# Tuning a nanobody interface against a Bacteroidota nucleotidyltransferase domain protein

The target is a nucleotidyltransferase domain-containing protein from Bacteroidota.

Target sequence, possibly a single domain: MNIVETVKKEINKISANNDVILFGSRARGDHKRESDWDFLILLGKDAISKKEKKEIRERLYEIELATDQVISSIIHTKSEWEKRAVTPIYQIIKEQGFRA

Starting nanobody, numbered sequentially rather than by an antibody scheme: QVQLVESGGGLVQAGASLRLSCAASGSISDSGLGAMGWYRQAPGKQRELVAAIRLLSDSINYADSVKGRFTISRDRAKNMVYLQMNSLKPEDTAVYYCNFLQISNNGLYSSWGQGTQVTVSS

Predicted complex (target, then binder):
Amino acid sequence: MNIVETVKKEINKISANNDVILFGSRARGDHKRESDWDFLILLGKDAISKKEKKEIRERLYEIELATDQVISSIIHTKSEWEKRAVTPIYQIIKEQGFRA
Amino acid sequence: QVQLVESGGGLVQAGASLRLSCAASGSISDSGLGAMGWYRQAPGKQRELVAAIRLLSDSINYADSVKGRFTISRDRAKNMVYLQMNSLKPEDTAVYYCNFLQISNNGLYSSWGQGTQVTVSS
């Protein structure tokens, strides 16, 4: 099982209504061996508690340990993310992102 | 299934040493993705990583609070993981858990030992 599928499955266990989107050099295909795995994680709820965000970060860290990879993440609600539609990062992810 | 059995905990004075052992049994593959290591949890605190060894690369992570004092190692032939704890401090008092992480078709698979108590008196 690859790292993208693993991240999606672990996020599903924490919050079933989610999107996991790979972006950055791994999504573009111009990465180096040591490049980060960049994920946008969107939860389909009104707010994300501090406890829930911590649980997500801890699970991603365990995946880093198991895969010997580096994971970088952006965590938002779906509605919070849509408010950022005018930002360059939103457009980059919309154009280049890979939905897991 | 992987089963983990810790040993080596106890009550010691500050400055002493202890060596924890973790025996792993079941299907373990060094060719697969995964990690083995030690976590600890003190009363009223959250579980924290102490040290881990990655199964494929043998690379090691230590918590900053134990770096230079603790050494993690393993014996692949015996499926053992060890934690040598030197210069023990009262702040190291916790239940220490052996942990096995593996990637499966169902995502991350995590196995935990029952824990072994380490108590460091001043």

All structures and effects described here are computed predictions, and none rests on a binding measurement.

## The CDR loops around target Leu65 and Ala66

The starting nanobody serves as the template, the best design so far, on which each mutant is built. The first mutant changes Gly34 to Tyr in CDR1, with Ser104 to Gly and Leu108 to Trp in CDR3. Gly34 shares a backbone hydrogen bond with target Ala66, and Ser104 grazes target Met1. Leu108 lies against target Glu10 and Glu62, with a backbone hydrogen bond to the former.

Predicted affinity decreases sharply, and no reliable binding pose emerges. The two large rings may crowd the interface, though their effects cannot be separated.

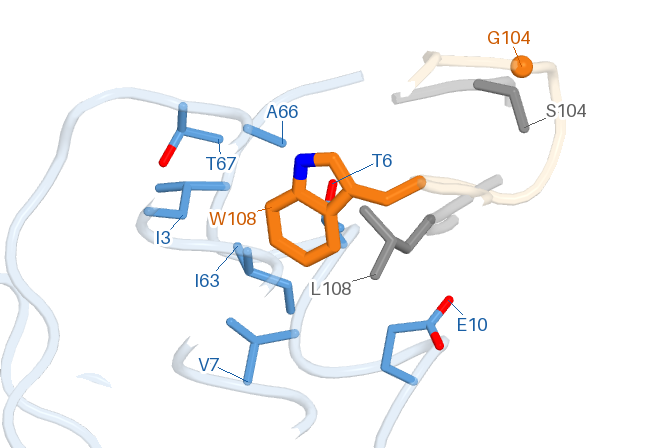
Leu108 to Trp and Ser104 to Gly are overlaid on the template's pose, with old side chains gray, new ones orange and target residues, including Glu10 and Ala66, blue. Only one of the repeated predictions is pictured each time, with dashes for its possible hydrogen bonds; some don't hold up in repeat predictions, and the text doesn't count them.

The next mutant combines Leu33 to Ile and Ala35 to Gly in CDR1 with Arg54 to Gln in CDR2. Leu33 rests on target Thr67, and Ala35 on target Leu65. Arg54 packs against target Leu65 and Asp68, hydrogen-bonding to the leucine's backbone and forming a salt bridge with the aspartate.

The modelled interaction gets much weaker, leaving the nanobody's placement uncertain. Glutamine can donate hydrogen bonds but carries no charge, so the missing salt bridge is a plausible cause.

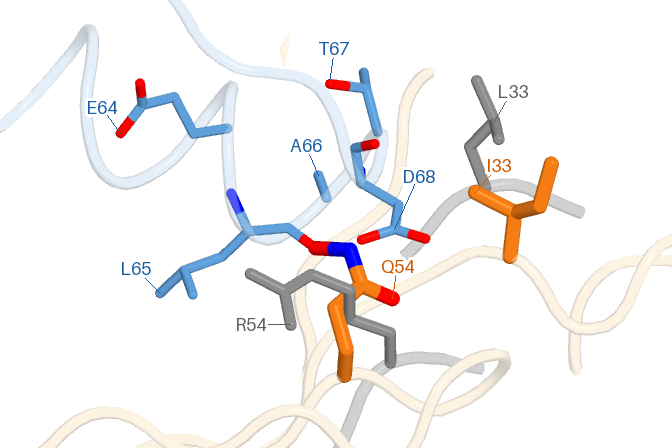
Arg54 to Gln and Leu33 to Ile appear beside target Leu65, Thr67 and Asp68.

Ala52 to Trp in CDR2 is paired with Asn106 to Tyr in CDR3. Ala52 just reaches target Leu65, while Asn106 makes a backbone hydrogen bond to target Lys13. A large decrease in predicted affinity follows. There is no dependable pose to inspect, but tryptophan may need more room than the alanine site offers.

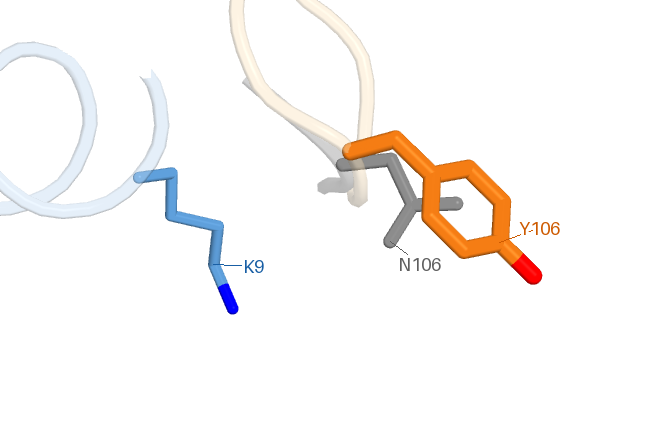
Asn106 to Tyr is shown with target Lys9.

Arg54 to Leu and Ser104 to Glu replace the partner of target Asp68 and the serine near target Met1. Predicted affinity falls steeply, and the complex is poorly defined. Leucine offers hydrocarbon for packing but none of arginine's polar bonds, which suggests that packing alone is insufficient here.

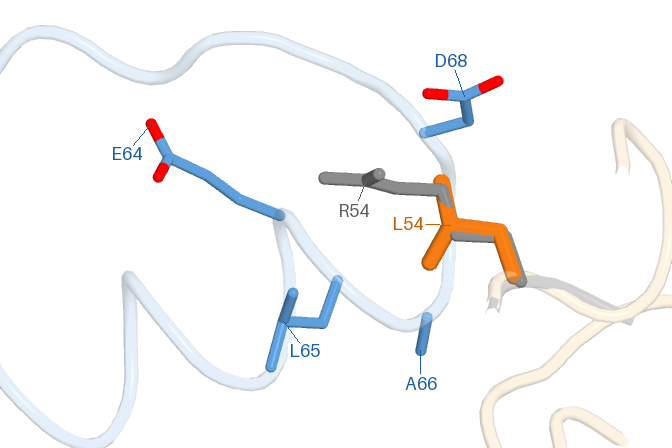
Arg54 to Leu is overlaid on the template's pose near target Leu65 and Asp68.

Ala35 to Trp, Asn61 to Ser and Gly107 to Tyr alter all three CDRs. Ala35 sits on target Leu65, Asn61 hydrogen-bonds to target Tyr61, and Gly107 skims target Met1, Thr6, Lys9 and Glu10. The result is a far weaker modelled interaction without a settled pose. Tryptophan could overfill the space against target Leu65, and serine may be too short to keep the hydrogen bond.

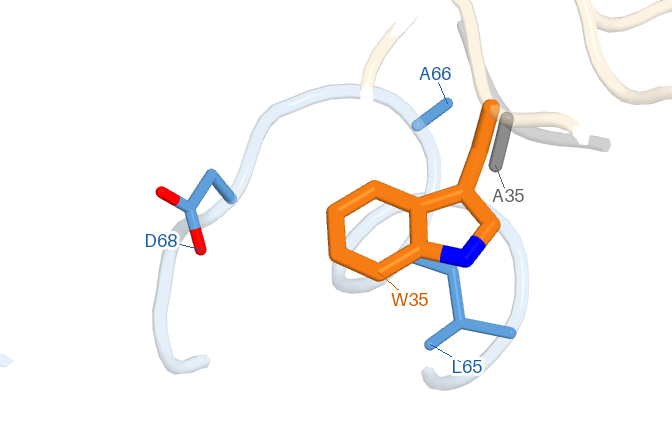
Ala35 to Trp appears with target Leu65, Ala66 and Asp68.

Arg54 to Met comes with Leu108 to Phe, changing the residues that face target Leu65 and Asp68, and target Glu10 and Glu62, respectively. Predicted affinity decreases greatly, and no new contacts can be trusted. Methionine is long and flexible like arginine but neutral, again suggesting a role for charge, although the phenylalanine may contribute.

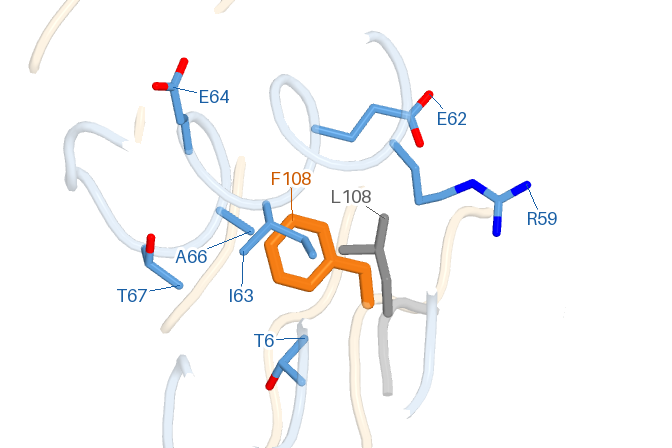
Leu108 to Phe is overlaid on the template's pose near target Thr6, Glu62 and Ala66.

Gly34 to Met and Leu108 to Met put flexible side chains at the backbone bond to target Ala66 and the contact with target Glu10 and Glu62. The modelled interaction becomes much weaker, with no clear pose. Glycine lets backbones approach closely, so even a pliable side chain might obstruct position 34.

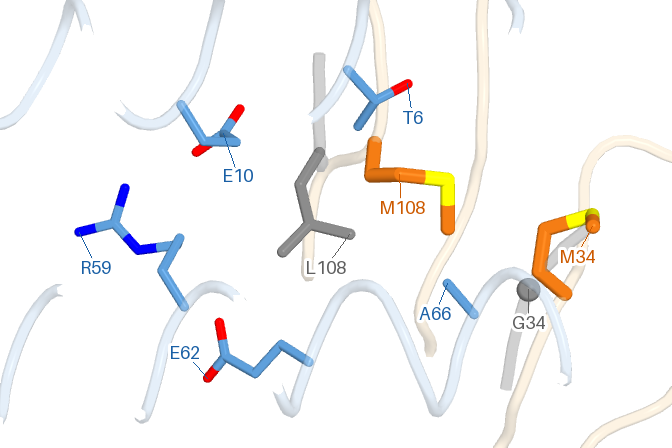
Leu108 to Met and Gly34 to Met are overlaid on the template's pose near target Glu10, Glu62 and Ala66.

## CDR3 and the target's N-terminal helix

Still on the starting template, Ser59 to Ala in CDR2 joins Ile103 to Phe in CDR3. Ser59 lightly contacts target Asp68, and Ile103 covers target Ala66 and Thr67.

Predicted affinity decreases. Ala59 stays near target Asp68, while Phe103 keeps the isoleucine's partners and adds target Thr6. However, binder Asn106 loses its bond to target Lys13, and binder Leu108 its packing against target Glu10. The ring seems to gain its contact by displacing the rest of the loop.

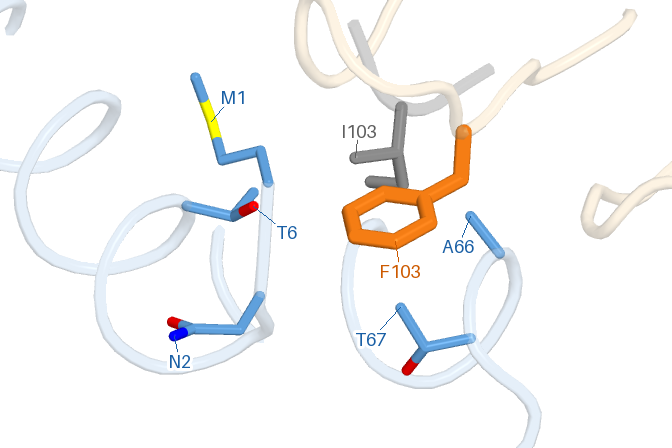
Ile103 to Phe is shown among target Thr6, Ala66 and Thr67.

Gly34 to Phe and Asn106 to Trp replace residues that make backbone hydrogen bonds to target Ala66 and Lys13, respectively. The modelled interaction weakens drastically, and the nanobody finds no convincing position. This fits a shortage of space at position 34, without ruling out harm from the tryptophan.

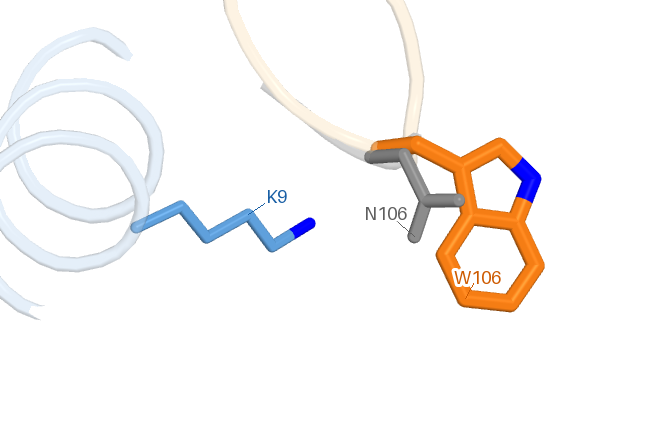
Asn106 to Trp appears with target Lys9.

Leu33 to Asp and Leu108 to Val change the leucines lying on target Thr67 and on target Glu10 and Glu62. Predicted affinity goes down, and the nanobody docks differently. Asp33 now contacts target Ile92 and hydrogen-bonds to target Gln96, while Val108 meets target Phe23. Reduced hydrophobic packing may make the original site less favorable.

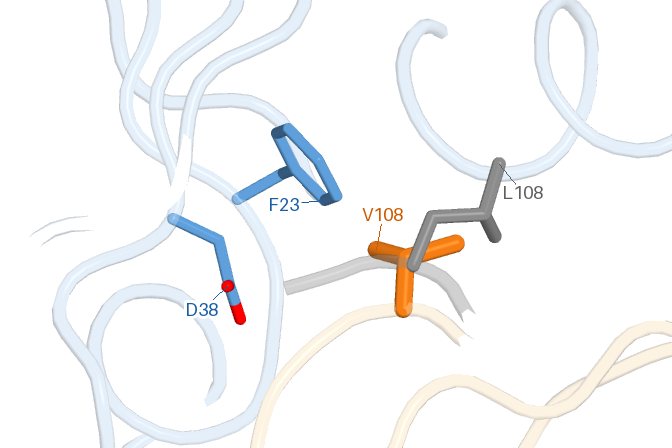
Leu108 to Val is shown near target Phe23 and Asp38, with the template superimposed on the mutant's pose.

Ile103 to Ser, Asn106 to Glu and Gly107 to Lys all fall in CDR3. Ile103 packs against target Ala66 and Thr67, Asn106 bonds to target Lys13, and Gly107 brushes the helix around target Lys9. The modelled interaction is far weaker, and its geometry is unresolved. Serine offers little packing surface, and the new lysine may be repelled by target Lys9 and Lys13.

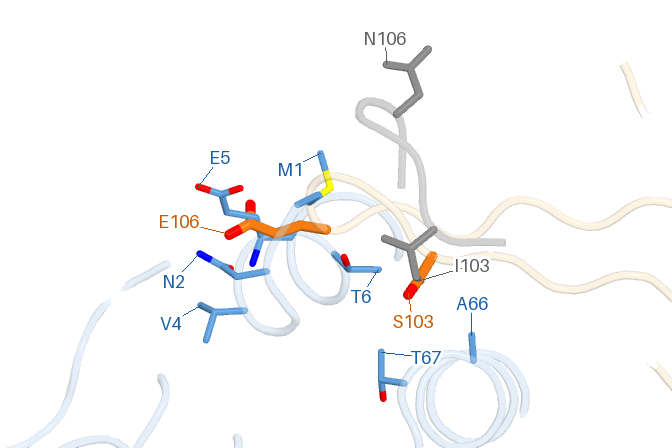
Asn106 to Glu and Ile103 to Ser are overlaid on the template's pose near target Glu5, Ala66 and Thr67.

Ile103 to Pro and Gly107 to Ala revisit the contact with target Ala66 and Thr67 and the glycine beside target Lys9 and Glu10. Predicted affinity drops a long way, with no credible pose. Proline restricts the backbone and lacks an amide hydrogen, so it may distort CDR3.

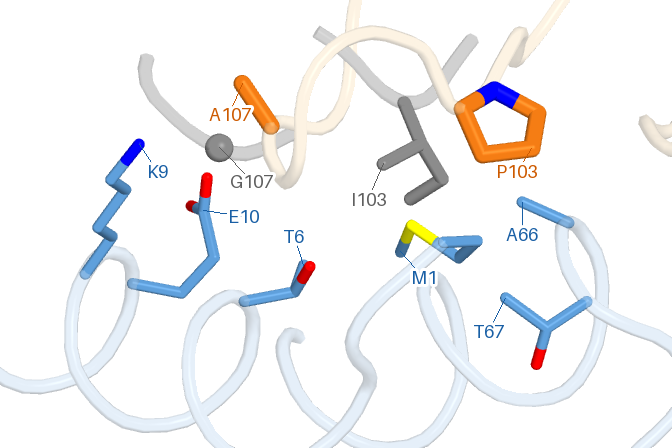
Ile103 to Pro and Gly107 to Ala appear with target Lys9, Glu10, Ala66 and Thr67.

Another mutant carries Arg54 to Ser, Asn61 to Phe and Leu108 to Phe. The original residues supply the salt bridge to target Asp68, the hydrogen bond to target Tyr61 and the packing against target Glu10 and Glu62. The modelled interaction gets much weaker, and no pose stands out. Neither Ser54 nor Phe61 can reproduce those polar links, a likely part of the cost.

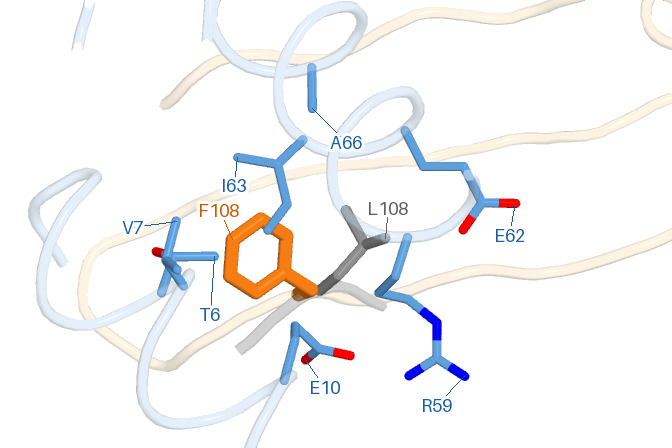
Leu108 to Phe is overlaid on the template's pose beside target Glu10, Glu62 and Ile63.

Met36 to Leu in CDR1 accompanies Gly107 to Glu. Met36 has no consistent contact with the target, and Gly107 only skims target Met1, Thr6, Lys9 and Glu10.

Predicted affinity increases, and both mutations enter the template. Glu107 lies against target Lys9 and Lys13 and forms a salt bridge with the latter, despite the like charge of target Glu10 nearby. Binder Asn106 gains hydrogen bonds to target Glu5 and the backbone of target Asn2, and binder Leu33 reaches target Met1. In exchange, binder Gln46 and Asn61 lose their bonds to target Lys54 and Tyr61, and binder Ile103 leaves target Thr67.

Charge pairing is the likeliest explanation, consistent with the poorer mutants that carry Tyr, Lys or Ala at 107. Leu36 still makes no steady contact, but an indirect contribution remains possible.

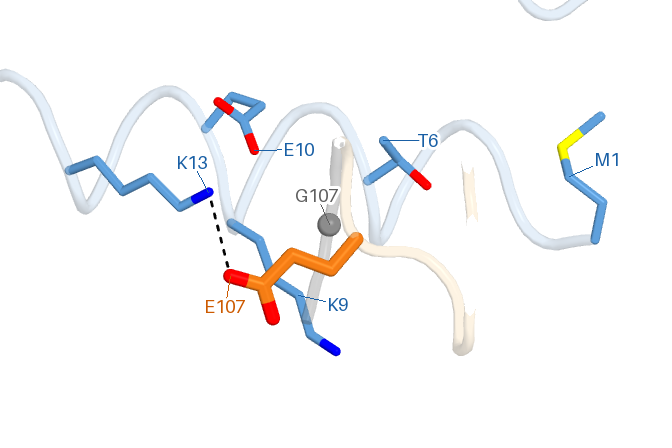
Gly107 to Glu is shown with target Lys9, Glu10 and Lys13.

## Contacts along target Tyr61 to Asp68

The new template receives Leu33 to Glu, Leu101 to Phe and Leu108 to Phe. Leu33 touches target Met1 and Thr67, and Leu101 in CDR3 touches target Glu62 and Leu65. Leu108 rests on target Glu10 and Glu62, with its backbone hydrogen bond now going to target Lys13.

Predicted affinity decreases markedly, and the pose changes. Glu33 meets target Ile92, Phe101 lies on target Pro88, Ile89 and Ile92, and Phe108 grazes target Asp36, Asp38 and Ile89. Both mutants with an acid at 33 relocate, hinting that negative charge is unwelcome there, though both also alter Leu108.

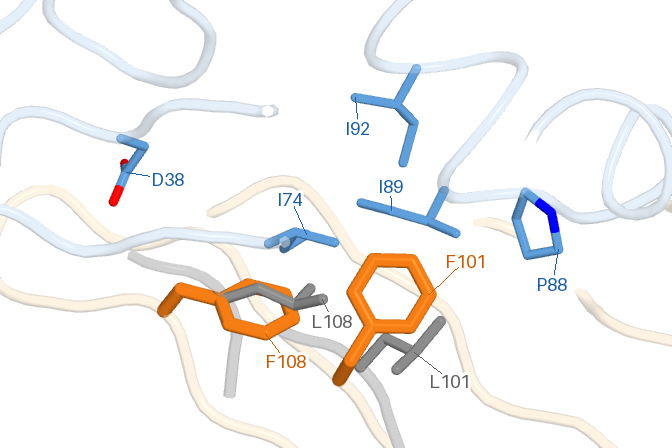
Leu108 to Phe and Leu101 to Phe appear near target Pro88, Ile89 and Ile92, with the template superimposed on the mutant's pose.

Leu33 to Tyr is combined with two CDR2 mutations, Leu56 to Arg and Ser59 to Arg. Leu33 lies on target Met1 and Thr67, Leu56 has no lasting target contact, and Ser59 just reaches target Asp68.

The modelled interaction gets stronger, so this mutant becomes the template. Tyr33 keeps the leucine's partners, Arg56 brushes target Thr67 and Asp68, and Arg59 forms a salt bridge with that aspartate. Framework Tyr39 gains a hydrogen bond to target Glu62, and binder Ser57 regains one to target Asp68. Binder Arg54 recovers its packing against target Leu65 but loses the bond to its backbone. Extra positive charge around target Asp68 probably helps, although no single mutation can take the credit.

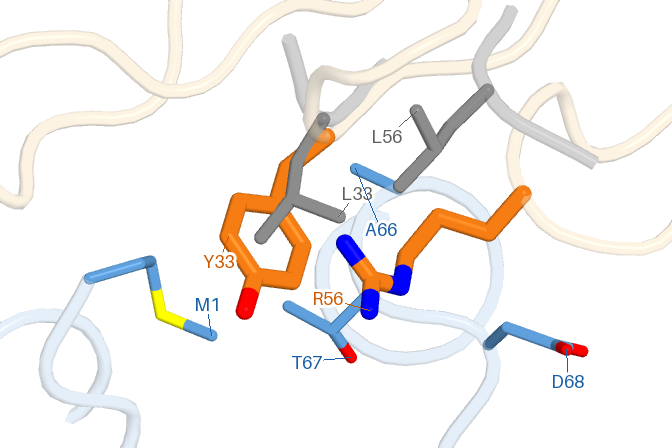
Leu33 to Tyr and Leu56 to Arg are shown with target Met1, Thr67 and Asp68.

Ala35 to Gly and Asn61 to Asp come next. In this template both original residues touch target Leu65, and Asn61 again hydrogen-bonds to target Tyr61.

Predicted affinity is essentially unchanged, and the template is kept. Gly35 only grazes target Leu65 and Ala66, while Asp61 both bonds to and packs against target Tyr61. The links from binder Tyr39 and Arg59 disappear. Meanwhile, binder Ser57 gains a backbone bond to target Asp68, binder Ile103 reaches target Met1, and binder Glu107 no longer sits close to target Glu10. Gains and losses appear to cancel.

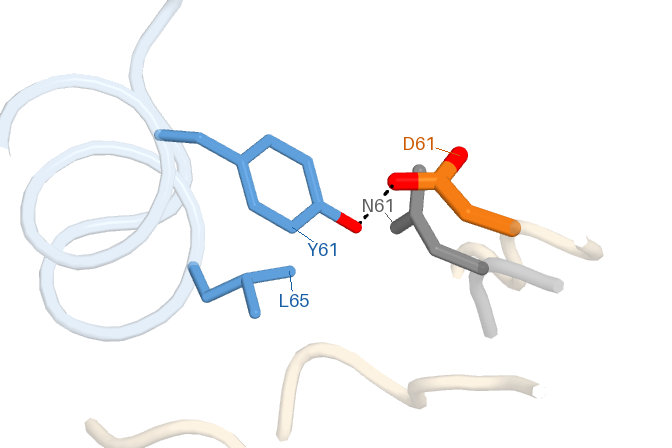
Asn61 to Asp appears beside target Tyr61 and Leu65.

## CDR1 and CDR3 near the target's N-terminus

Tyr33 to Met, Ser57 to Thr and Asn106 to Gly are made together. Tyr33 covers target Met1 and Thr67, and Ser57 hydrogen-bonds to target Asp68. Asn106 packs against target Asn2 and Glu5, with backbone-mediated bonds to target Asn2 and Thr6.

The modelled interaction gets weaker. Met33 preserves the packing, but Thr57 merely brushes target Asp68 and Gly106 retains only the bond to target Thr6. Binder Tyr39 and Asn61 also lose contacts, while binder Gln46, Arg54 and Ile103 gain some. The lost hydrogen bonds and asparagine packing plausibly outweigh these gains.

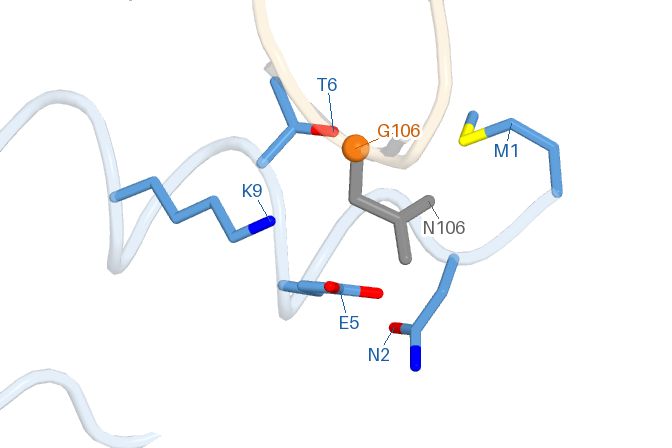
Asn106 to Gly is shown with target Asn2, Glu5 and Thr6.

Tyr33 to Leu restores the starting residue against target Met1 and Thr67, while Leu108 to Pro replaces a residue that packs against target Glu10 and makes a backbone hydrogen bond to it. Predicted affinity decreases severely, and no reliable pose remains. Since leucine at 33 supports the pose in earlier templates, proline is the likelier cause: it cannot donate a backbone hydrogen bond and may bend the loop.

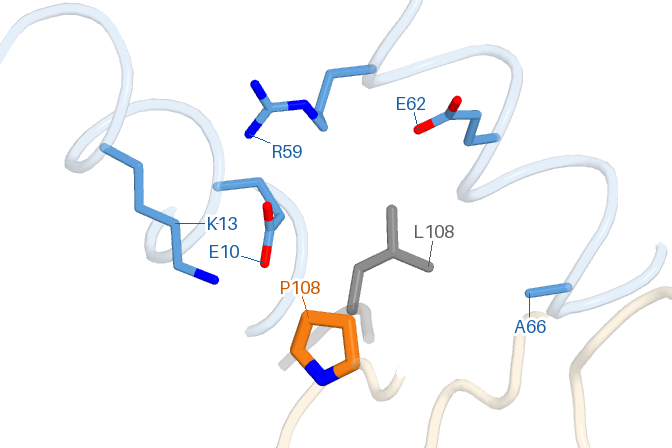
Leu108 to Pro is overlaid on the template's pose near target Glu10, Lys13 and Glu62.

## The whole interface

The best design carries Leu33 to Tyr, Met36 to Leu, Leu56 to Arg, Ser59 to Arg and Gly107 to Glu. Its predicted affinity is far higher than that of the starting nanobody, and its interface is modelled with confidence.

Final sequence: QVQLVESGGGLVQAGASLRLSCAASGSISDSGYGALGWYRQAPGKQRELVAAIRLRSDRINYADSVKGRFTISRDRAKNMVYLQMNSLKPEDTAVYYCNFLQISNNELYSSWGQGTQVTVSS

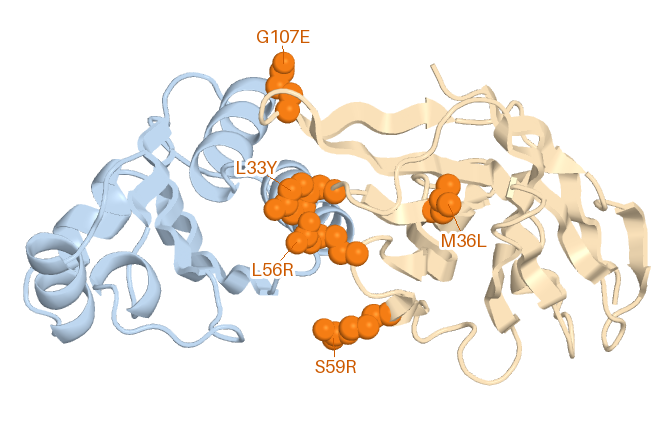
The final complex shows the target in pale blue and the nanobody in pale orange, with side chains that differ from the start as orange spheres.

The predictions favor a compact center on target Leu65 and Ala66. The binder supplies it with Gly34 for backbone pairing, small residues at 35 and 52, and aliphatic Leu101 and Ile103. An uncharged packing residue at 33, such as tyrosine or leucine, covers target Met1 and Thr67. Binder Leu49 and a hydrogen-bonding residue at 61 engage target Tyr61, while framework Tyr39 and Gln46 bond to target Glu62 and Lys54.

Around this center, the predictions favor complementary charge and hydrogen bonds. Binder Arg54, Ser57 and Arg59 surround target Asp68, binder Glu107 pairs with target Lys13, and binder Asn106 and Leu108 hold CDR3 along the target's N-terminal helix.

They disfavor bulky residues at binder positions 34, 35 and 52, neutral replacements for Arg54, acids at 33, prolines at 103 or 108, and the tested substitutes for Ile103, Asn106 and Leu108. Because every mutant combines several mutations, these preferences are inferences, best supported where the pattern recurs, as at Gly34, Arg54 and Leu108.